# Nanobody mutations against a UPF0235 protein

The target is CRD36_13150, a UPF0235 family protein from Alphaproteobacteria. Its binding site spans the N-terminal stretch, a nearby turn and the C-terminal helix.

Target sequence: MPLTPQEKGVRLAIRLTPKASKNGFGAVEQTADGGAQVKAYVTTVPEDGKANKSLIKLLSKALKIPASQISVASGQTNRNKQILFDGAPDELMRRLGHWIEDLTP

Starting nanobody: DVQLQESGGGSVQAGGSLTLSCTASGLISSSNYFGWYRQAPGKERELIATIVDPRSIFYKDSVQGRFIITRDNTGDNTKSTVTLQMNRLKPEDTAVYYCNTYNLRTRPDTWGQGTRVTVSS

Backbone model:
Amino acid sequence: MPLTPQEKGVRLAIRLTPKASKNGFGAVEQTADGGAQVKAYVTTVPEDGKANKSLIKLLSKALKIPASQISVASGQTNRNKQILFDGAPDELMRRLGHWIEDLTP
Amino acid sequence: DVQLQESGGGSVQAGGSLTLSCTASGLISSSNYFGWYRQAPGKERELIATIVDPRSIFYKDSVQGRFIITRDNTGDNTKSTVTLQMNRLKPEDTAVYYCNTYNLRTRPDTWGQGTRVTVSS
């Protein structure tokens, strides 16, 4: 599963592709190590954290969560990222869980 | 329906180790989350670890590095075992430990009855 509860929020596994033709999200992809991640696409370049800022903005818009509650917890320079959402863990798990299931056909 | 049974609780001296087990029976999927919670006397129940798969594990800071959560789904899909290996136990780890499980779409969590852990100084 790409979603993990935290003490003060939730963590989302993302594979980010910068310099894409469109901003958006793909399906959930299974990884060889038994995990999963949501594929994300941004049109911005990867340099100087620009792709990370665009990803946070894209997540904020898609989930209707303020960008100030969204951060890159790990993978600042890696396409495989862990994104932290601050907030009530139970509510965020349900909200992001429904969103993730809508991405998977 | 899913049913949970915790086991492995008991008394141990500080610095010792215990292994808790949570056996789930009923219809369990690979996307079910399992959590370990604990409740000390006079305290609220707190989440200490969660697992769904080997890449999706959470530990509360106070137990990270000392506790190891693992999940074994070998066999059929009607049984799962989740283990909490507790090392370097401290008196503040004294509590009733509860296992729970949920799916992201299900509303009610399923809870076990709890197992008591006592750590003496």

Numbering is sequential along each chain. All structures and binding effects here are computed, not measured. Every mutation is in the nanobody, and each mutant is compared with the parent, the best design so far.

## Leu104Phe

How does Leu104Phe change affinity for the target?

Prediction: It probably raises it, and this mutant becomes the parent. In CDR3, leucine touches target Met93 and Gly97. Phenylalanine also reaches Met1, Arg94 and Glu101, and its backbone hydrogen-bonds to His98. The ring may cover this patch better, though the whole pose shifts too: binder Tyr33 leaves target Met1, Leu3 and Pro5 for Asp90 and Arg94.

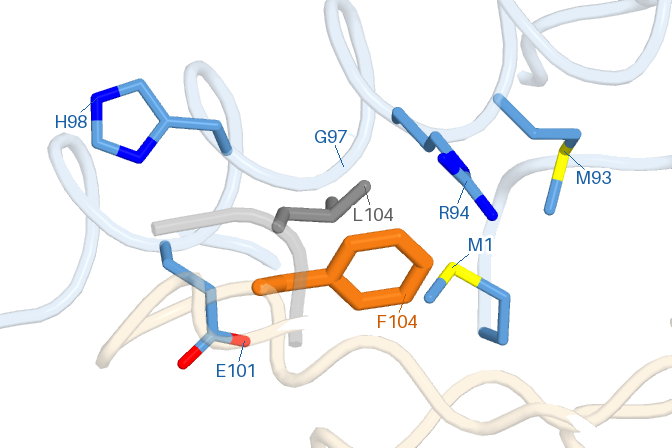
Leu104Phe near target Met1, Met93 and Gly97, with the old binder overlaid on the new pose (old side chain gray, new orange, target blue). Here and below, any dashes link polar atoms that lie close in one sampled model; a bond that most other predictions lack is treated as absent in the text.

## Ser56Trp and Tyr102Glu

Is Ser56Trp with Tyr102Glu beneficial, detrimental or neutral?

Prediction: Strongly detrimental, with no reliable binding arrangement. CDR2's Ser56 normally touches target Met1 and hydrogen-bonds to Leu3's backbone, while CDR3's Tyr102 rests against target Arg94. Crowding by tryptophan, loss of the tyrosine ring, or both could be responsible.

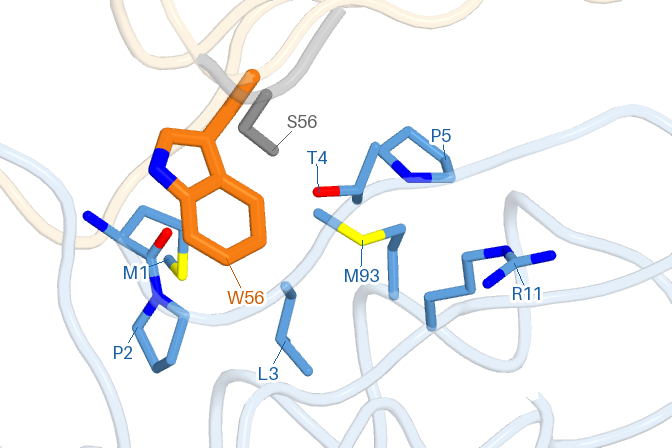
Ser56Trp near target Met1 and Leu3, overlaid on the parent's pose.

## Phe58Tyr

With Phe58Tyr, is binding tightened or loosened?

Prediction: Much loosened, by the look of it. This CDR2 ring lies against target Pro5, Gln6, Glu7 and Pro89. Tyrosine gains a hydrogen bond to Glu7's backbone but loses Pro89, while binder Tyr33 and Tyr37 lose target Arg94. The cost may come from this altered seating.

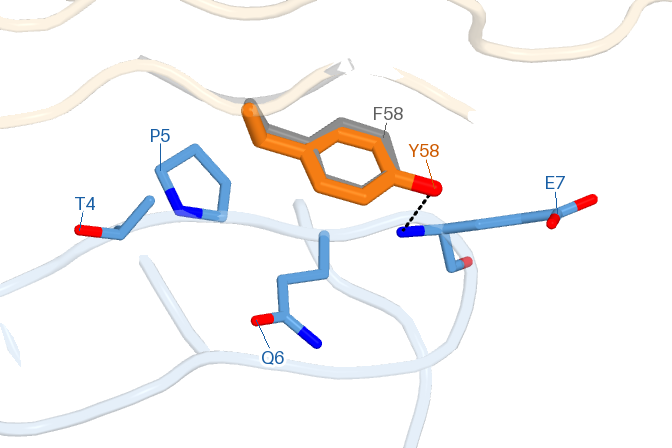
Phe58Tyr beside target Pro5, Gln6 and Glu7, with the old binder overlaid on the new pose.

## Tyr33Leu

True or false: Tyr33Leu would cost the binder some binding.

Prediction: False; it gains binding and becomes the parent. In CDR1, leucine keeps target Met93 but gives up tyrosine's hydrogen bond to Asp90 and contact with Arg94. A smaller, nonpolar side chain may sit more easily against the methionine.

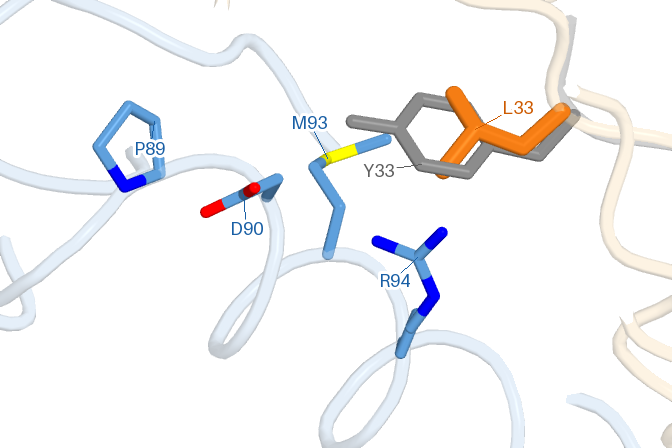
Tyr33Leu near target Asp90, Met93 and Arg94.

## Tyr102Met

How does Tyr102Met change affinity?

Prediction: It probably lowers it sharply, and the complex has no dependable pose. Flexible methionine may be a poor substitute for a flat ring against target Arg94.

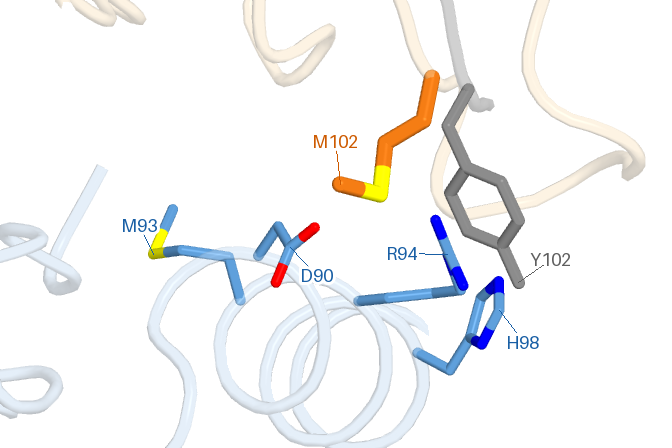
Tyr102Met near target Arg94 and His98.

## Phe58Tyr with Leu33 in place

Which label fits Phe58Tyr on this parent: beneficial, detrimental or neutral?

Prediction: Neutral. This time tyrosine retains Pro89 along with the ring's other target contacts. It hydrogen-bonds to target Glu7 while binder Lys60 loses its salt bridge there, perhaps an even trade. The same mutation can evidently fare differently on different parents.

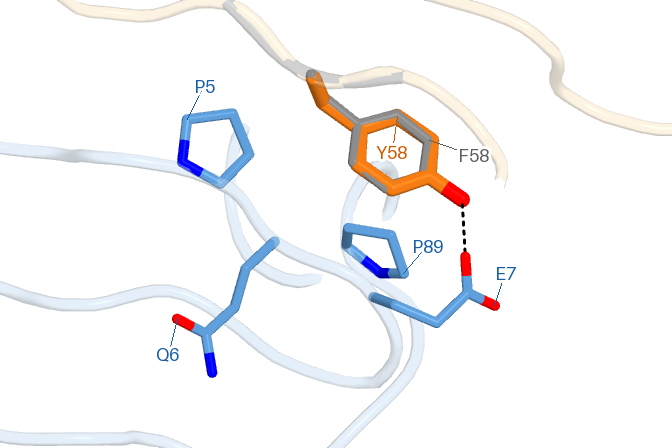
Phe58Tyr among target Pro5, Gln6, Glu7 and Pro89.

## Phe58Asn

Does Phe58Asn tighten or loosen binding?

Prediction: It appears to loosen it greatly. Asparagine reaches only target Pro5, losing Gln6, Glu7 and Pro89, and binder Leu33 comes away from target Met93. A short polar side chain seems unable to span this surface.

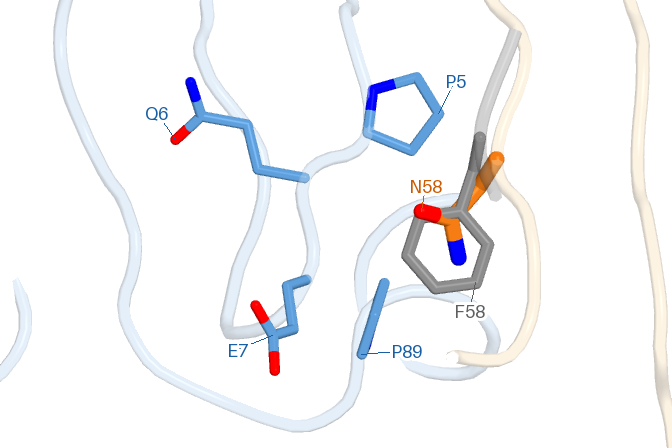
Phe58Asn near target Pro5, Gln6, Glu7 and Pro89.

## Phe104Asp and Arg105Phe

True or false: Phe104Asp with Arg105Phe would weaken binding.

Prediction: True, much binding is lost, and no convincing pose emerges. One mutation puts a charge where a ring covers target Met1, Met93 and Gly97. The other removes CDR3's salt bridge to target Glu101. Either could be costly.

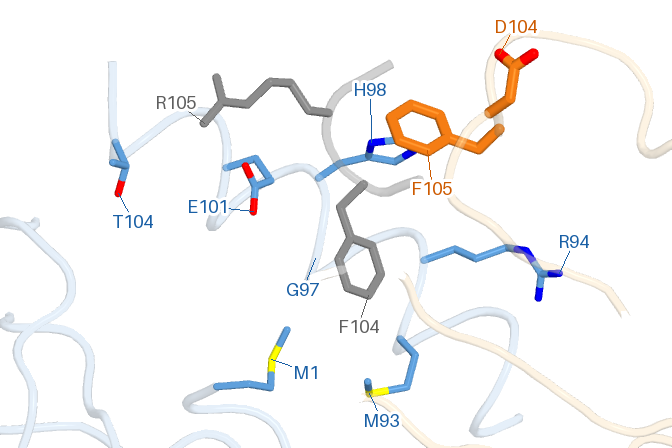
Phe104Asp and Arg105Phe near target Met93 and Glu101, overlaid on the parent's pose.

## Phe58Tyr and Pro108Ala

What do Phe58Tyr and Pro108Ala together do to affinity?

Prediction: They probably raise it, and both carry forward. Tyr58 again hydrogen-bonds to target Glu7 as binder Lys60's salt bridge disappears. Position 108 in CDR3 has no lasting target contact as either residue. Since Phe58Tyr alone is neutral on this parent, alanine may help indirectly, perhaps by freeing the loop's backbone.

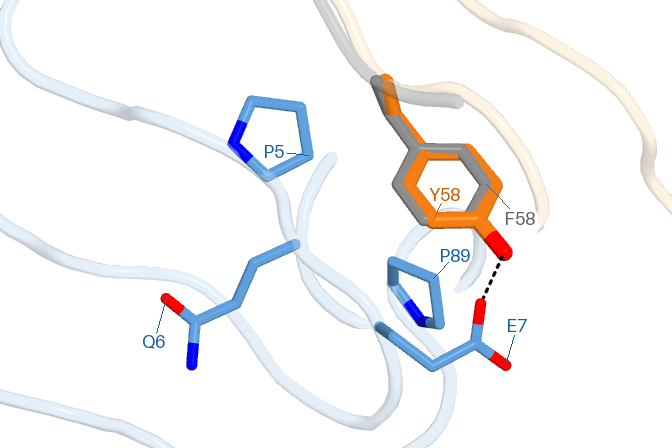
Phe58Tyr beside target Pro5, Gln6, Glu7 and Pro89.

## Arg105Lys

Is Arg105Lys beneficial, detrimental or neutral?

Prediction: Neutral, so the parent stays. Lysine still touches target Glu101 but loses arginine's salt bridge to it and hydrogen bond to Thr104's backbone. Those bonds seem dispensable when a long, positive side chain remains.

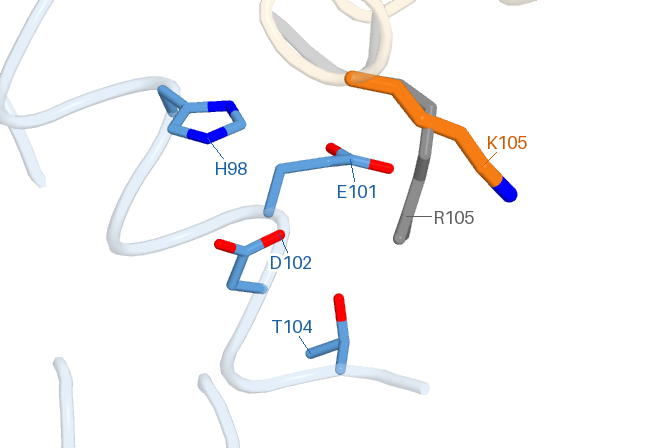
Arg105Lys near target Glu101 and Thr104.

## Tyr102Phe

With Tyr102Phe, is binding tightened or loosened?

Prediction: Seemingly neither. Both rings lie against target Arg94. Given methionine's result, the ring appears to matter more than the hydroxyl.

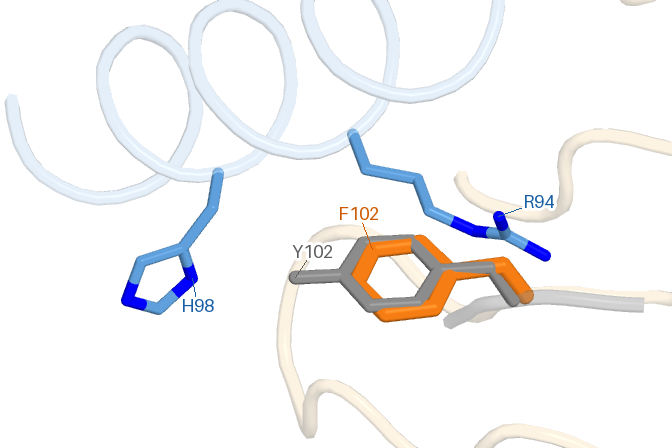
Tyr102Phe beside target Arg94 and His98.

## Tyr58Phe

True or false: reverting with Tyr58Phe would cost some binding.

Prediction: False; binding is retained, and the parent keeps Tyr58. The hydrogen bond to target Glu7 goes, and binder Lys60's salt bridge returns. This points to Pro108Ala as the source of the earlier gain, although contacts cannot explain it.

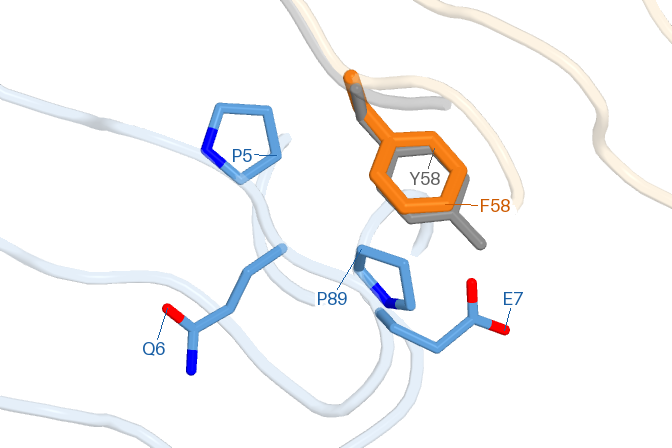
Tyr58Phe among target Pro5, Gln6, Glu7 and Pro89.

## Tyr59Lys and Arg107Asn

How does Tyr59Lys with Arg107Asn change affinity?

Prediction: It probably leaves it unchanged. Position 59 in CDR2 only grazes target Glu7 either way. In CDR3, asparagine keeps arginine's contact with target His98 and adds a hydrogen bond, without evident benefit.

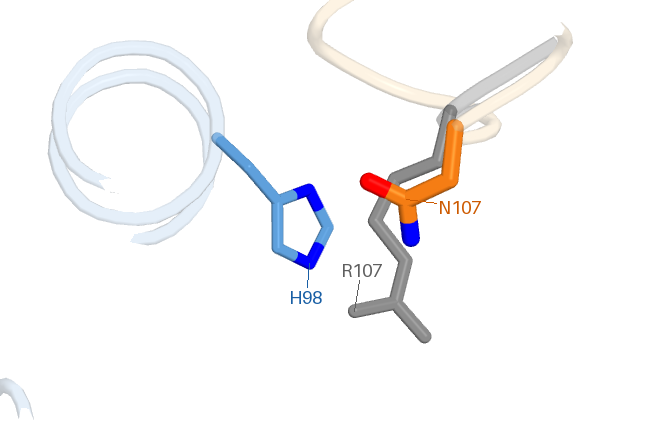
Arg107Asn beside target His98.

## Ser31Thr and Arg105Pro

Choose a label for Ser31Thr with Arg105Pro: beneficial, detrimental or neutral.

Prediction: Detrimental. In CDR1, threonine loses serine's hydrogen bond to target Glu101. Proline still touches Glu101 but drops the salt bridge and the bond to target Thr104. Removing both polar partners of Glu101, or stiffening CDR3, may explain the loss.

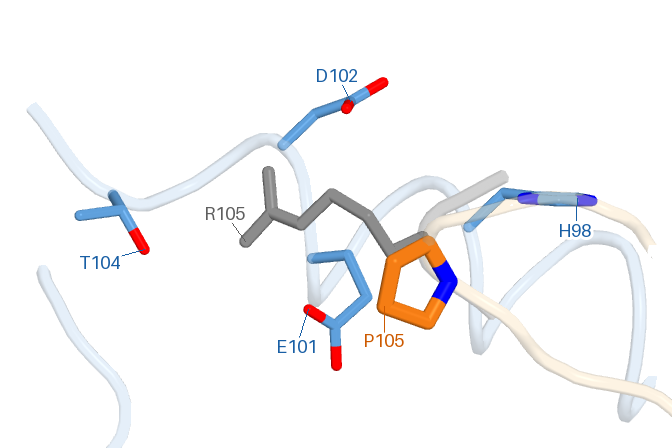
Arg105Pro near target Glu101 and Thr104.

## Ser31Gly

Does Ser31Gly tighten or loosen binding?

Prediction: Apparently neither. Glycine gives up the hydrogen bond to target Glu101, suggesting that this bond matters little while binder Arg105 remains.

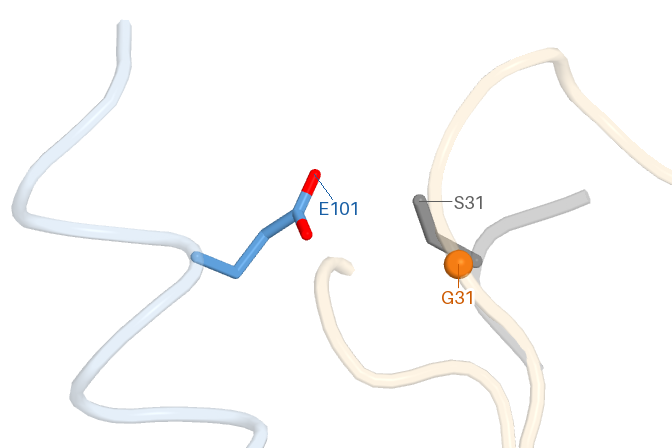
Ser31Gly near target Glu101.

## Phe104Trp and Asp109Glu

True or false: Phe104Trp with Asp109Glu would cost some binding.

Prediction: True, binding is lost. Yet tryptophan keeps phenylalanine's contacts, packs against target Arg94 and His98 too, and hydrogen-bonds to the backbone of Met93 and Arg94. In CDR3, Glu109 preserves aspartate's salt bridge to Arg94. The contacts do not explain the decline, and either larger side chain might introduce strain.

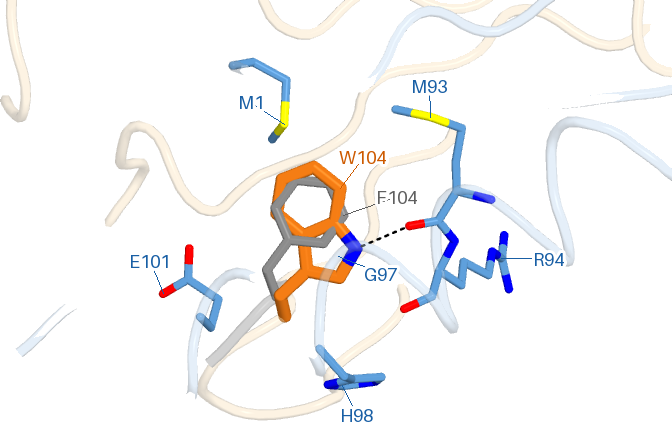
Phe104Trp against target Met1, Met93, Arg94 and His98.

## Asp53Lys

How does Asp53Lys change affinity?

Prediction: It probably lowers it. CDR2's aspartate hydrogen-bonds to the backbone of target Met1, whereas lysine finds no stable contact. A short hydrogen-bond acceptor likely suits this chain end better than a long positive side chain.

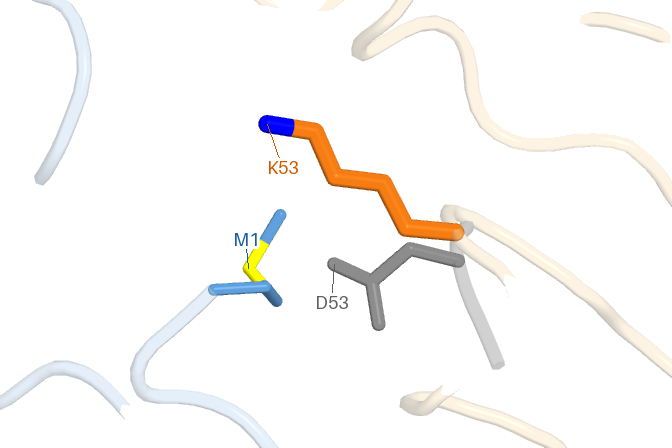
Asp53Lys near target Met1.

## Arg107Glu

Is Arg107Glu beneficial, detrimental or neutral?

Prediction: Neutral. Glutamate touches target His98 as arginine does, so charge seems unimportant here.

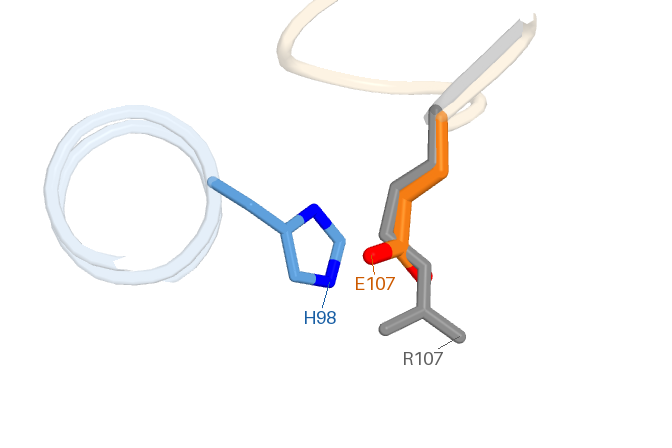
Arg107Glu beside target His98.

## Leu33Ile and Tyr102His

With Leu33Ile and Tyr102His, is binding tightened or loosened?

Prediction: Seemingly neither. Isoleucine keeps target Met93, and histidine keeps a ring against target Arg94. His102 gains a hydrogen bond to target His98 while binder Phe104's backbone loses one, possibly balancing out.

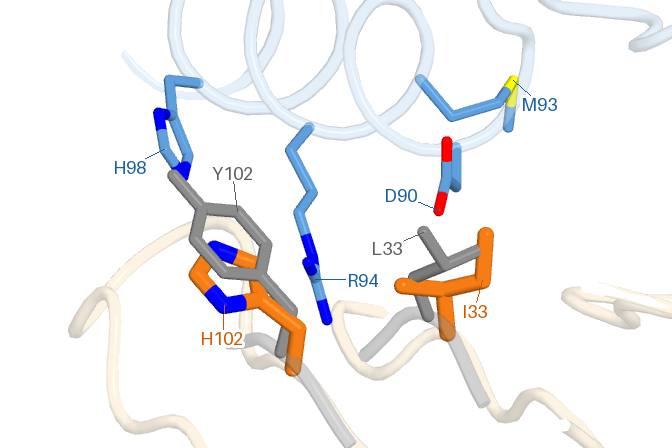
Leu33Ile and Tyr102His near target Met93, Arg94 and His98.

## The resulting design

The best design carries Tyr33Leu, Phe58Tyr, Leu104Phe and Pro108Ala. It is predicted to bind far better than the starting nanobody, with a confidently modelled interface.

Final sequence: DVQLQESGGGSVQAGGSLTLSCTASGLISSSNLFGWYRQAPGKERELIATIVDPRSIYYKDSVQGRFIITRDNTGDNTKSTVTLQMNRLKPEDTAVYYCNTYNFRTRADTWGQGTRVTVSS

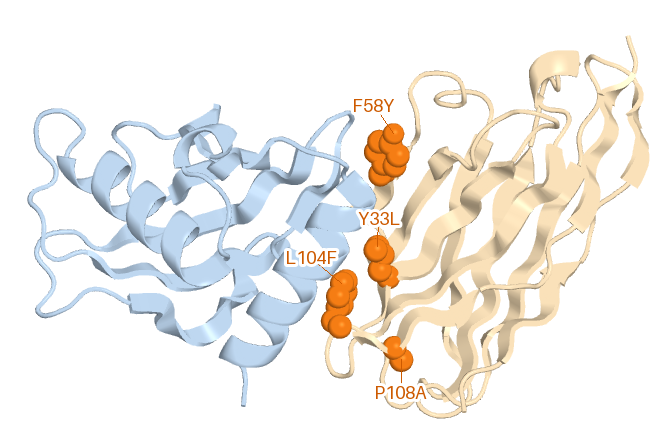
The final complex, with the target pale blue, the binder pale orange and the mutated side chains as orange spheres.

## What this target wants

The predictions favor rings at three binder positions: phenylalanine at 104 over target Met1, Met93 and Gly97; phenylalanine or tyrosine at 58 across Pro5, Gln6, Glu7 and Pro89; and tyrosine, phenylalanine or possibly histidine at 102 against Arg94. They also favor a compact nonpolar residue at 33 facing target Met93, aspartate at 53 by Met1, arginine or lysine at 105 by Glu101, and apparently alanine over proline at 108. Binder positions 31, 59 and 107 look tolerant.

They disfavor Asn58, Met102 and Lys53 in the binder. Trp56, Glu102, Asp104, Trp104, Phe105, Pro105, Thr31 and Glu109 appear only in unfavorable pairs, so their individual effects remain uncertain. Overall, well-fitted side chains seem to improve predicted binding more reliably than extra hydrogen bonds do.